The target is an Rrf2 family transcriptional regulator from Paraburkholderia, or possibly one domain of it. The binding site spans helices, a short strand and neighbouring loops, where charged side chains lie among aliphatic and aromatic ones.

The target sequence is: MRLTGFTKYGLLVLVYATVHRDELLTVNQISAAFGISRNHLTKIVHTLGRAGYLSTSRGRAGGLRLGRPAVLITVGEVVRTMEQDFDKAERFDTEHSTSATTAACGLRSTFWAATRAYFDVLDRCTLADLASDHGELTHLLIGRSVDHPPMRQSSS

The binder, a nanobody of 119 residues, starts as: QVQLQESGGGLVQAGGSLRLSCAASGTTSSSIGSGWYRQAPGKQREWVAGILGESIIAYADFVKGRFTISRDNAKNTVFLQMNSLKPEDTAVYYCNRLFRDLPFGPAPWGKGTQVTVSS

The two are predicted to dock like this:
Amino acid sequence: MRLTGFTKYGLLVLVYATVHRDELLTVNQISAAFGISRNHLTKIVHTLGRAGYLSTSRGRAGGLRLGRPAVLITVGEVVRTMEQDFDKAERFDTEHSTSATTAACGLRSTFWAATRAYFDVLDRCTLADLASDHGELTHLLIGRSVDHPPMRQSSS
Amino acid sequence: QVQLQESGGGLVQAGGSLRLSCAASGTTSSSIGSGWYRQAPGKQREWVAGILGESIIAYADFVKGRFTISRDNAKNTVFLQMNSLKPEDTAVYYCNRLFRDLPFGPAPWGKGTQVTVSS
Repeated sequence: MRLTGFTKYGLLVLVYATVHRDELLTVNQISAAFGISRNHLTKIVHTLGRAGYLSTSRGRAGGLRLGRPAVLITVGEVVRTMEQDFDKAERFDTEHSTSATTAACGLRSTFWAATRAYFDVLDRCTLADLASDHGELTHLLIGRSVDHPPMRQSSS
Repeated sequence: QVQLQESGGGLVQAGGSLRLSCAASGTTSSSIGSGWYRQAPGKQREWVAGILGESIIAYADFVKGRFTISRDNAKNTVFLQMNSLKPEDTAVYYCNRLFRDLPFGPAPWGKGTQVTVSS
């Protein structure tokens, strides 16, 4: 399975916000951290905000933060949100196939089962899990959260 | 196609209670996670409460112990018990649910259920 850049950066933005949960983040900080354009990032933030993964505020203390606890956000649900056409791109279209309908149904069923197994793995992984594995991700995100508490906040 | 239907809203005086329900159709699968959101006019949809897996439950800070999320897996339904309602709780309430057997894409948002709290 191959994720789009849009989805990959969406996940990275959410992990960054999880690692920096004590900060109110700006588009400029995140743009600089990932080396992506402000225009591209604005589209990502808009999608994540509409889906409820990010909260934005205006004014002097305005900025970005997670829209709900990281312990409740799975990687799988984010991928489903941002890859809305993923299913269509990976499925065999049988609507116009007259001679291969049975074989196309068998292939579709097999690929659907593989896709479900893919999401079974991702649905067990939360943003809190990714942030607690801070050796690699924290280093890549430039944030200094090596001393970050590894415990997930399941009661918040 | 999975469809969500919220119900149980209405007009209530401040200090009153309501119980919202979120039913799902178009799936027999168990829910991996569920949540409640609300949207007041001219505002963004904001998260209220959520369940993930069997035991992870969280609430937004503005709930302050007034709301309780729960589920009935046998009926494939999620609930939000809202007590001590305030006028600022006035909004359309939406559920969001993640099912194990969805191939791709989130379940579409339902129409929501209007909650109006009068002073």

Residues are numbered sequentially along each chain, not by an antibody convention. Every structure and binding effect described here is computed rather than measured.

At the outset, the binder's framework and CDR2 meet the target loop around Arg68 and Leu72, CDR1 reaches target Asp123, and CDR3 lies against the target helices bearing Arg80 and Phe119. Each candidate makes one substitution in the incumbent, the best design so far, and is compared with it.

The predicted verdict on alanine in place of Pro103, in CDR3, is improved binding. Proline rests against target Trp112, whereas alanine only grazes it. Reduced contact does not itself explain a gain, but removing the proline ring may let the loop settle more comfortably. This candidate becomes the incumbent.

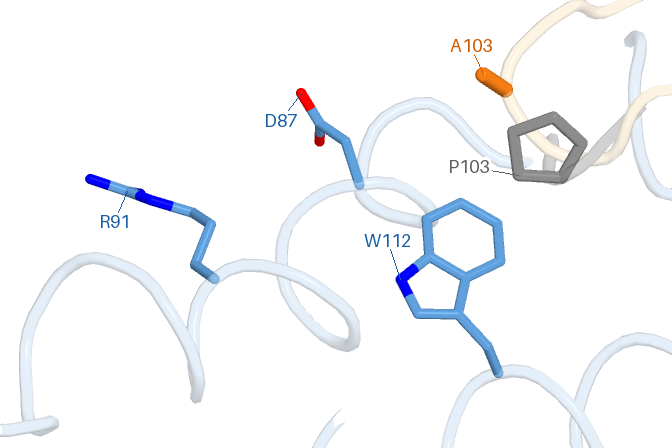
Alanine (orange) in place of binder Pro103 (gray), with target Asp87, Arg91 and Trp112 (blue). In every panel, a dashed line is a polar contact in that particular model; the description keeps to bonds found in a majority of the models.

With glutamate in place of Ile32, in CDR1, the binder is expected to bind far more loosely. Isoleucine lies against target Asp123, while the glutamate variant cannot be placed reliably on the target. Repulsion between neighbouring carboxylates is a plausible cause, though there is no dependable structure to support it. Ile32 stays.

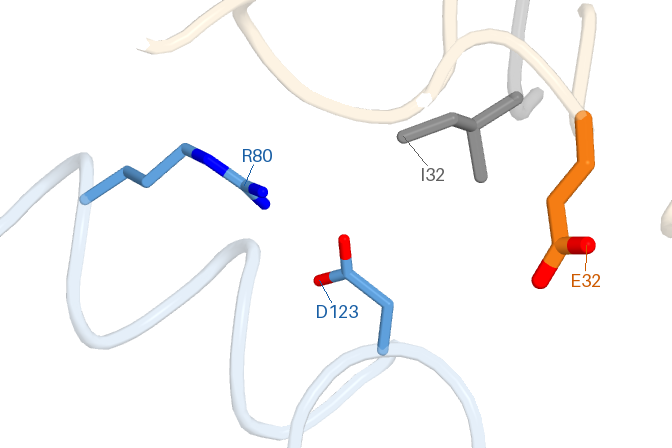
Glutamate in place of binder Ile32, with target Arg80 and Asp123.

The candidate with valine in place of Leu102, in CDR3, parallels the incumbent in predicted binding. Leucine contacts target Trp112, Thr115, Arg116 and Phe119, and the shorter valine keeps all but Trp112. Reaching that tryptophan therefore seems to matter little here. The incumbent keeps leucine.

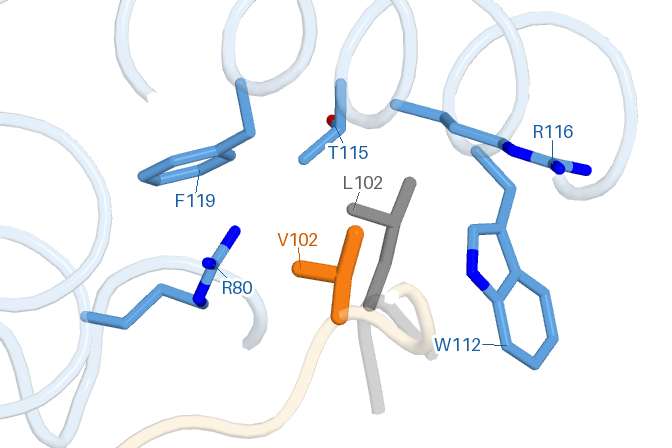
Valine in place of binder Leu102, with target Trp112, Thr115, Arg116 and Phe119.

When methionine is introduced in place of Ala103, in CDR3, the modelled complex is weaker. Alanine hardly reaches target Trp112, while methionine lies against it and against target Glu90 and Thr115. Since alanine outdoes both proline and methionine, this position appears to suit a small side chain, and extra contact may not repay the cost of accommodating bulk. Ala103 stays.

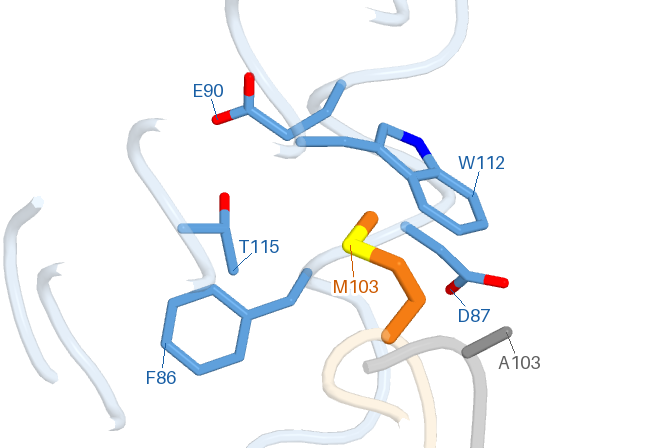
Methionine in place of binder Ala103, with target Glu90, Trp112 and Thr115.

If glutamine is engineered in place of Leu98, in CDR3, the target is predicted to find the binder a tighter partner. Both side chains sit against target Glu77, but a polar amide is probably a better neighbour for a carboxylate. The backbone of binder Asp101 also gains a hydrogen bond to target Arg80. This candidate becomes the incumbent, carrying Gln98 and Ala103.

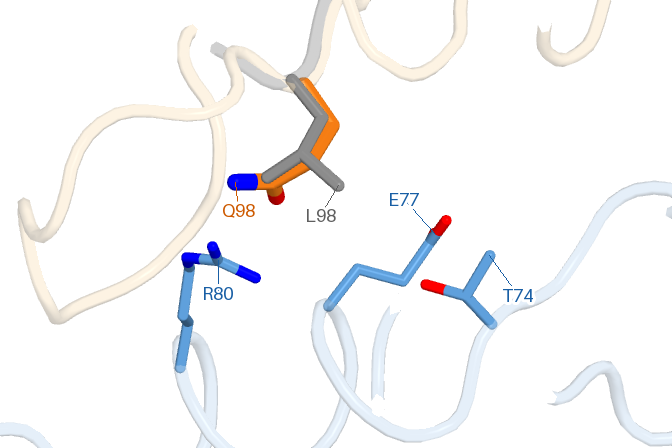
Glutamine in place of binder Leu98, with target Thr74, Glu77 and Arg80.

The computed verdict on threonine in place of Pro106, in CDR3, is reduced binding. Proline only brushes target Thr81 and Gln84, whereas threonine leans on target Arg80. The backbone hydrogen bonds from binder Arg100 to target Arg116 and from binder Asp101 to target Arg80 disappear, as does the contact of binder Leu102 with target Thr115. This proline may serve mainly to shape the loop, and it is retained.

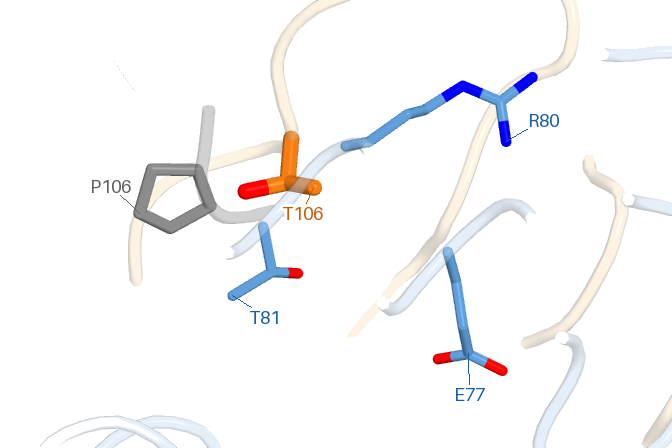
Threonine in place of binder Pro106, with the earlier binder overlaid on the new pose beside target Glu77, Arg80 and Thr81.

After arginine is put in place of Leu102, in CDR3, the binder is expected to bind as before. The side chain leaves the target patch around Trp112 and Phe119, lies along target Arg80, and hydrogen bonds to target Thr81 and the backbone of Glu77. These polar contacts may offset the lost packing and the loss of the backbone bonds from binder Arg100 and Asp101. The incumbent is unchanged.

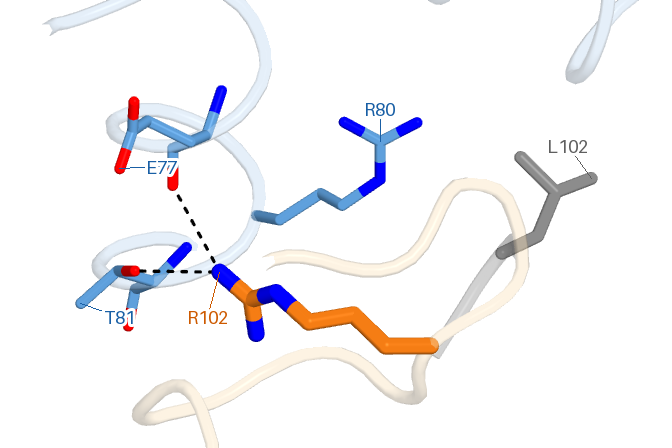
Arginine in place of binder Leu102, with the earlier binder overlaid on the new pose beside target Glu77, Arg80 and Thr81.

The candidate with glutamine in place of Phe104, in CDR3, underperforms the incumbent in predicted binding. The phenyl ring nestles among target Arg80, Gln84, Phe86, Asp87 and Phe119, while glutamine merely skims Arg80. Binder Tyr37 and Asn96 gain hydrogen bonds, but binder Arg100 and Asp101 lose their backbone bonds. A flexible amide apparently cannot replace the ring's broad nonpolar surface, so Phe104 stays.

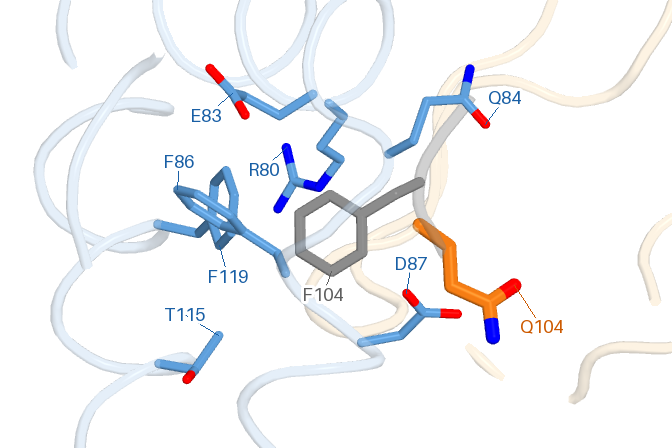
Glutamine in place of binder Phe104, with target Arg80, Gln84, Phe86, Asp87 and Phe119.

When threonine is introduced in place of Gly105, in CDR3, the predicted complex is weaker. Glycine forms a backbone-to-backbone hydrogen bond with target Arg80, whereas threonine makes only glancing contact with target Arg80 and Asp87. Other hydrogen bonds rearrange, with the binder backbone engaging target Arg80 through Leu102 and Ala103 instead of Asp101. A side chain here probably hinders the close approach that glycine allows. Gly105 stays.

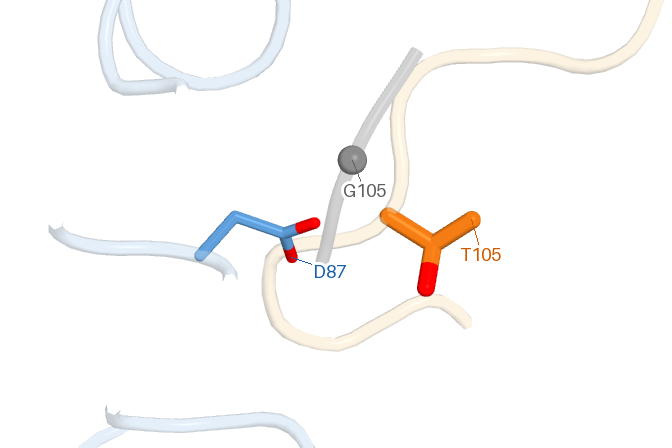
Threonine in place of binder Gly105, with the earlier binder overlaid on the new pose beside target Asp87.

If histidine is engineered in place of Leu52, in CDR2, the binder is predicted to be a looser partner. Leucine touches target Leu72 and Thr74, and histidine keeps only Leu72. Although binder Arg45 and Phe104 gain contacts elsewhere, the flat, polar ring seems to fit this loop less well than an aliphatic chain. Leu52 is kept.

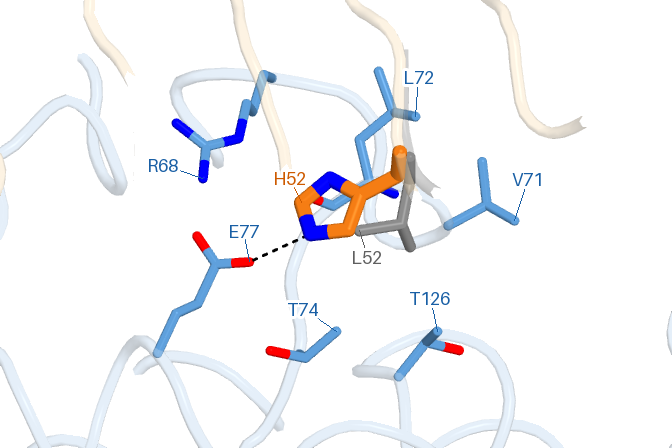
Histidine in place of binder Leu52, with target Val71, Leu72 and Thr74.

The predicted verdict on arginine in place of Phe104, in CDR3, is reduced binding. Like glutamine, arginine gives up the patch around target Phe86 and Phe119 and scarcely meets target Arg80, whose positive charge may also repel it. Binder Tyr37 and Asn96 again gain hydrogen bonds, while binder Arg100 loses its backbone bond. Both polar replacements point to a need for the ring's packing, and Phe104 stays.

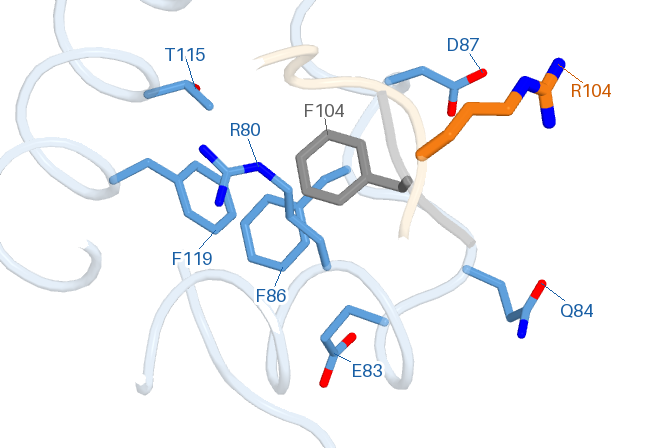
Arginine in place of binder Phe104, with target Arg80, Gln84, Phe86, Asp87 and Phe119.

With aspartate in place of Ala58, in CDR2, the binder is expected to bind more loosely. Contact shifts from target Leu72 to Pro69, setting a carboxylate against a nonpolar residue that probably cannot compensate it for lost water. Farther off, binder Arg100 and Asp101 lose their backbone bonds, and binder Phe104 parts from target Gln84. Ala58 is retained.

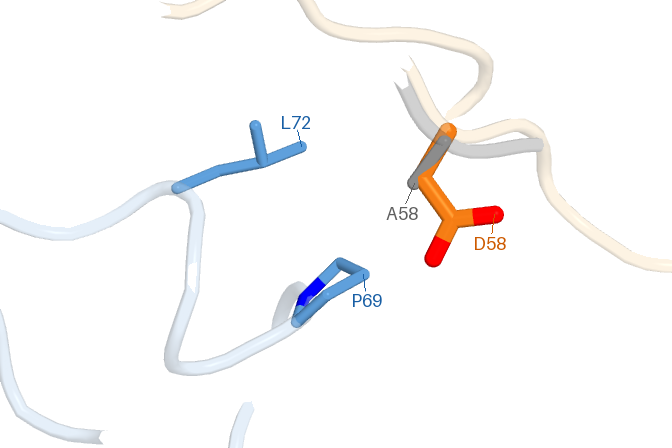
Aspartate in place of binder Ala58, with target Pro69 and Leu72.

The candidate with lysine in place of Gly105, in CDR3, falls short of the incumbent in modelled binding. Lysine loses glycine's backbone bond to target Arg80 and only brushes that residue and target Asp87, forming no salt bridge. The backbone bonds of binder Arg100 and Asp101 also go. Since threonine and lysine fare alike, the likely problem is having a side chain at all. Glycine stays.

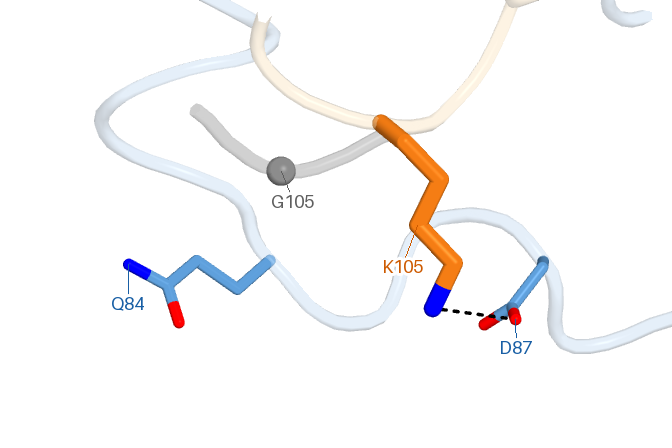
Lysine in place of binder Gly105, with the earlier binder overlaid on the new pose beside target Gln84 and Asp87.

When arginine is introduced in place of Gly33, in CDR1, the predicted complex is tighter. Glycine has no lasting contact, whereas arginine stretches along target Arg68 and Leu72 and forms a salt bridge with target Glu77. Binder Tyr37 and Arg45 also gain hydrogen bonds to the target backbone at Gly52 and Gly49, respectively. These gains apparently outweigh the nearby like charge of target Arg68 and the lost contact between binder Leu52 and target Leu72. Arg33 joins Gln98 and Ala103 in the new incumbent.

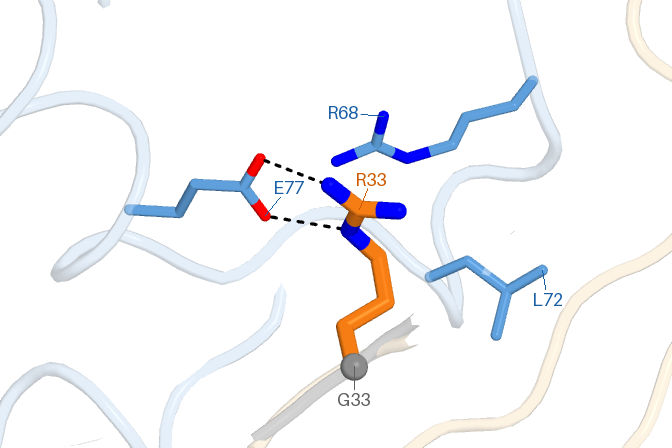
Arginine in place of binder Gly33, with target Arg68, Leu72 and Glu77.

If leucine is engineered in place of Ile56, in CDR2, the target is predicted to find the binder an essentially unchanged partner. Both isomers rest on target Val71, suggesting that this nonpolar contact is indifferent to where the chain branches. Ile56 stays.

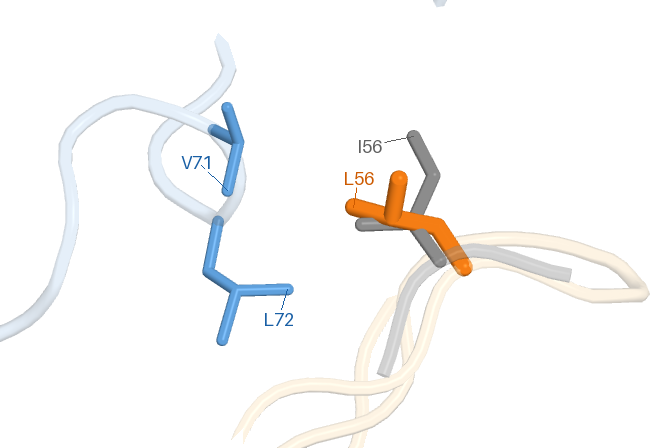
Leucine in place of binder Ile56, with target Val71 and Leu72.

The computed verdict on leucine in place of Asn96, at the base of CDR3, is greatly reduced binding. Asparagine lightly touches target Ala51, Arg68 and Glu77, while leucine makes no persistent contact. Binder Tyr37 and Arg45 lose their hydrogen bonds to the target backbone. Asparagine's own contacts hardly explain so large an effect, and it may instead help seat the framework against the target. Asn96 is kept.

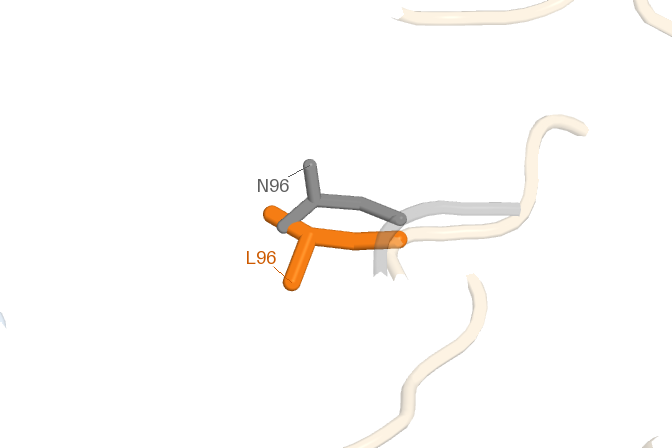
Leucine in place of binder Asn96, with the earlier binder overlaid on the new pose and no target residue near enough to draw.

After serine is put in place of Arg100, in CDR3, the binder is expected to bind much as before. Arginine forms a salt bridge with target Asp120 and backbone hydrogen bonds to target Arg80 and Arg116, whereas serine only grazes the latter pair. Arginine also lies against the like-charged Arg116, so relief of that repulsion may balance the losses. The incumbent stands.

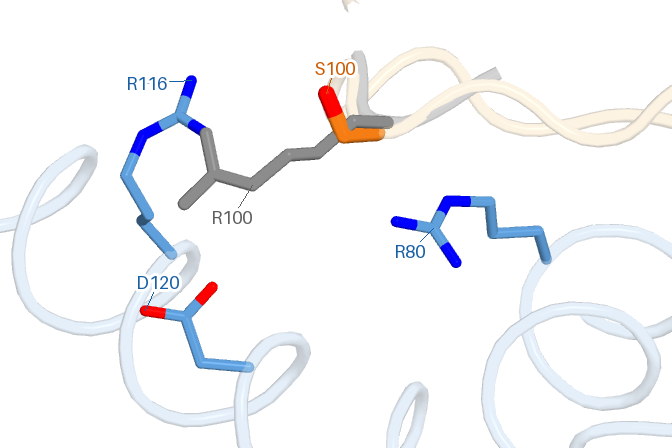
Serine in place of binder Arg100, with target Arg80, Arg116 and Asp120.

The best design overall has arginine in place of Gly33, glutamine in place of Leu98 and alanine in place of Pro103. Its predicted binding is far better than that of the starting design, and its interface is modelled with confidence.

Its sequence is: QVQLQESGGGLVQAGGSLRLSCAASGTTSSSIRSGWYRQAPGKQREWVAGILGESIIAYADFVKGRFTISRDNAKNTVFLQMNSLKPEDTAVYYCNRQFRDLAFGPAPWGKGTQVTVSS

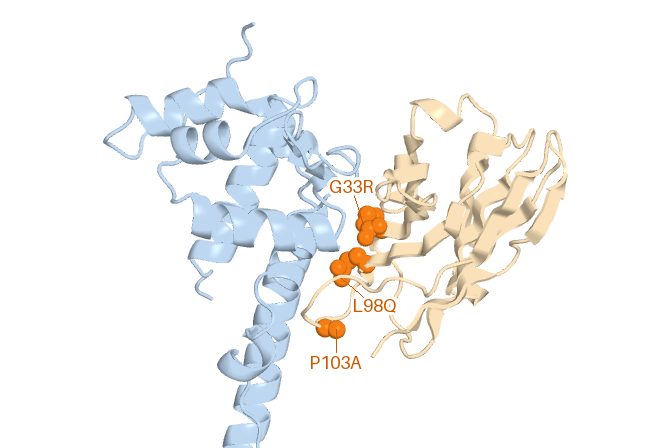
The whole final complex, with the target pale blue, the binder pale orange and the side chains that differ from the start as orange spheres.

The predictions favor a binder whose CDR3 sets the aromatic Phe104 against target Phe86 and Phe119 and brings Gly105 up to the backbone of target Arg80. Around these binder residues they favor a small alanine at 103 and proline at 106. Target Glu77 is best met by polar partners: a long, positive side chain at binder position 33 and an amide at 98. The target loop from Pro69 to Thr74 suits the binder's nonpolar Trp47, Leu52, Ile56 and Ala58. Binder Tyr37, Gln44 and Arg45 add hydrogen bonds to the target backbone, although no candidate tests the framework directly.

On the binder, the predictions tolerate valine or arginine at 102, serine at 100 and leucine at 56. They disfavor acidic residues at 32 and 58, histidine at 52, polar replacements for Phe104, added bulk at 103 or 105, and leucine at 96. The largest predicted penalties come from replacing Ile32 and Asn96, so both are worth preserving despite their modest contact with the target.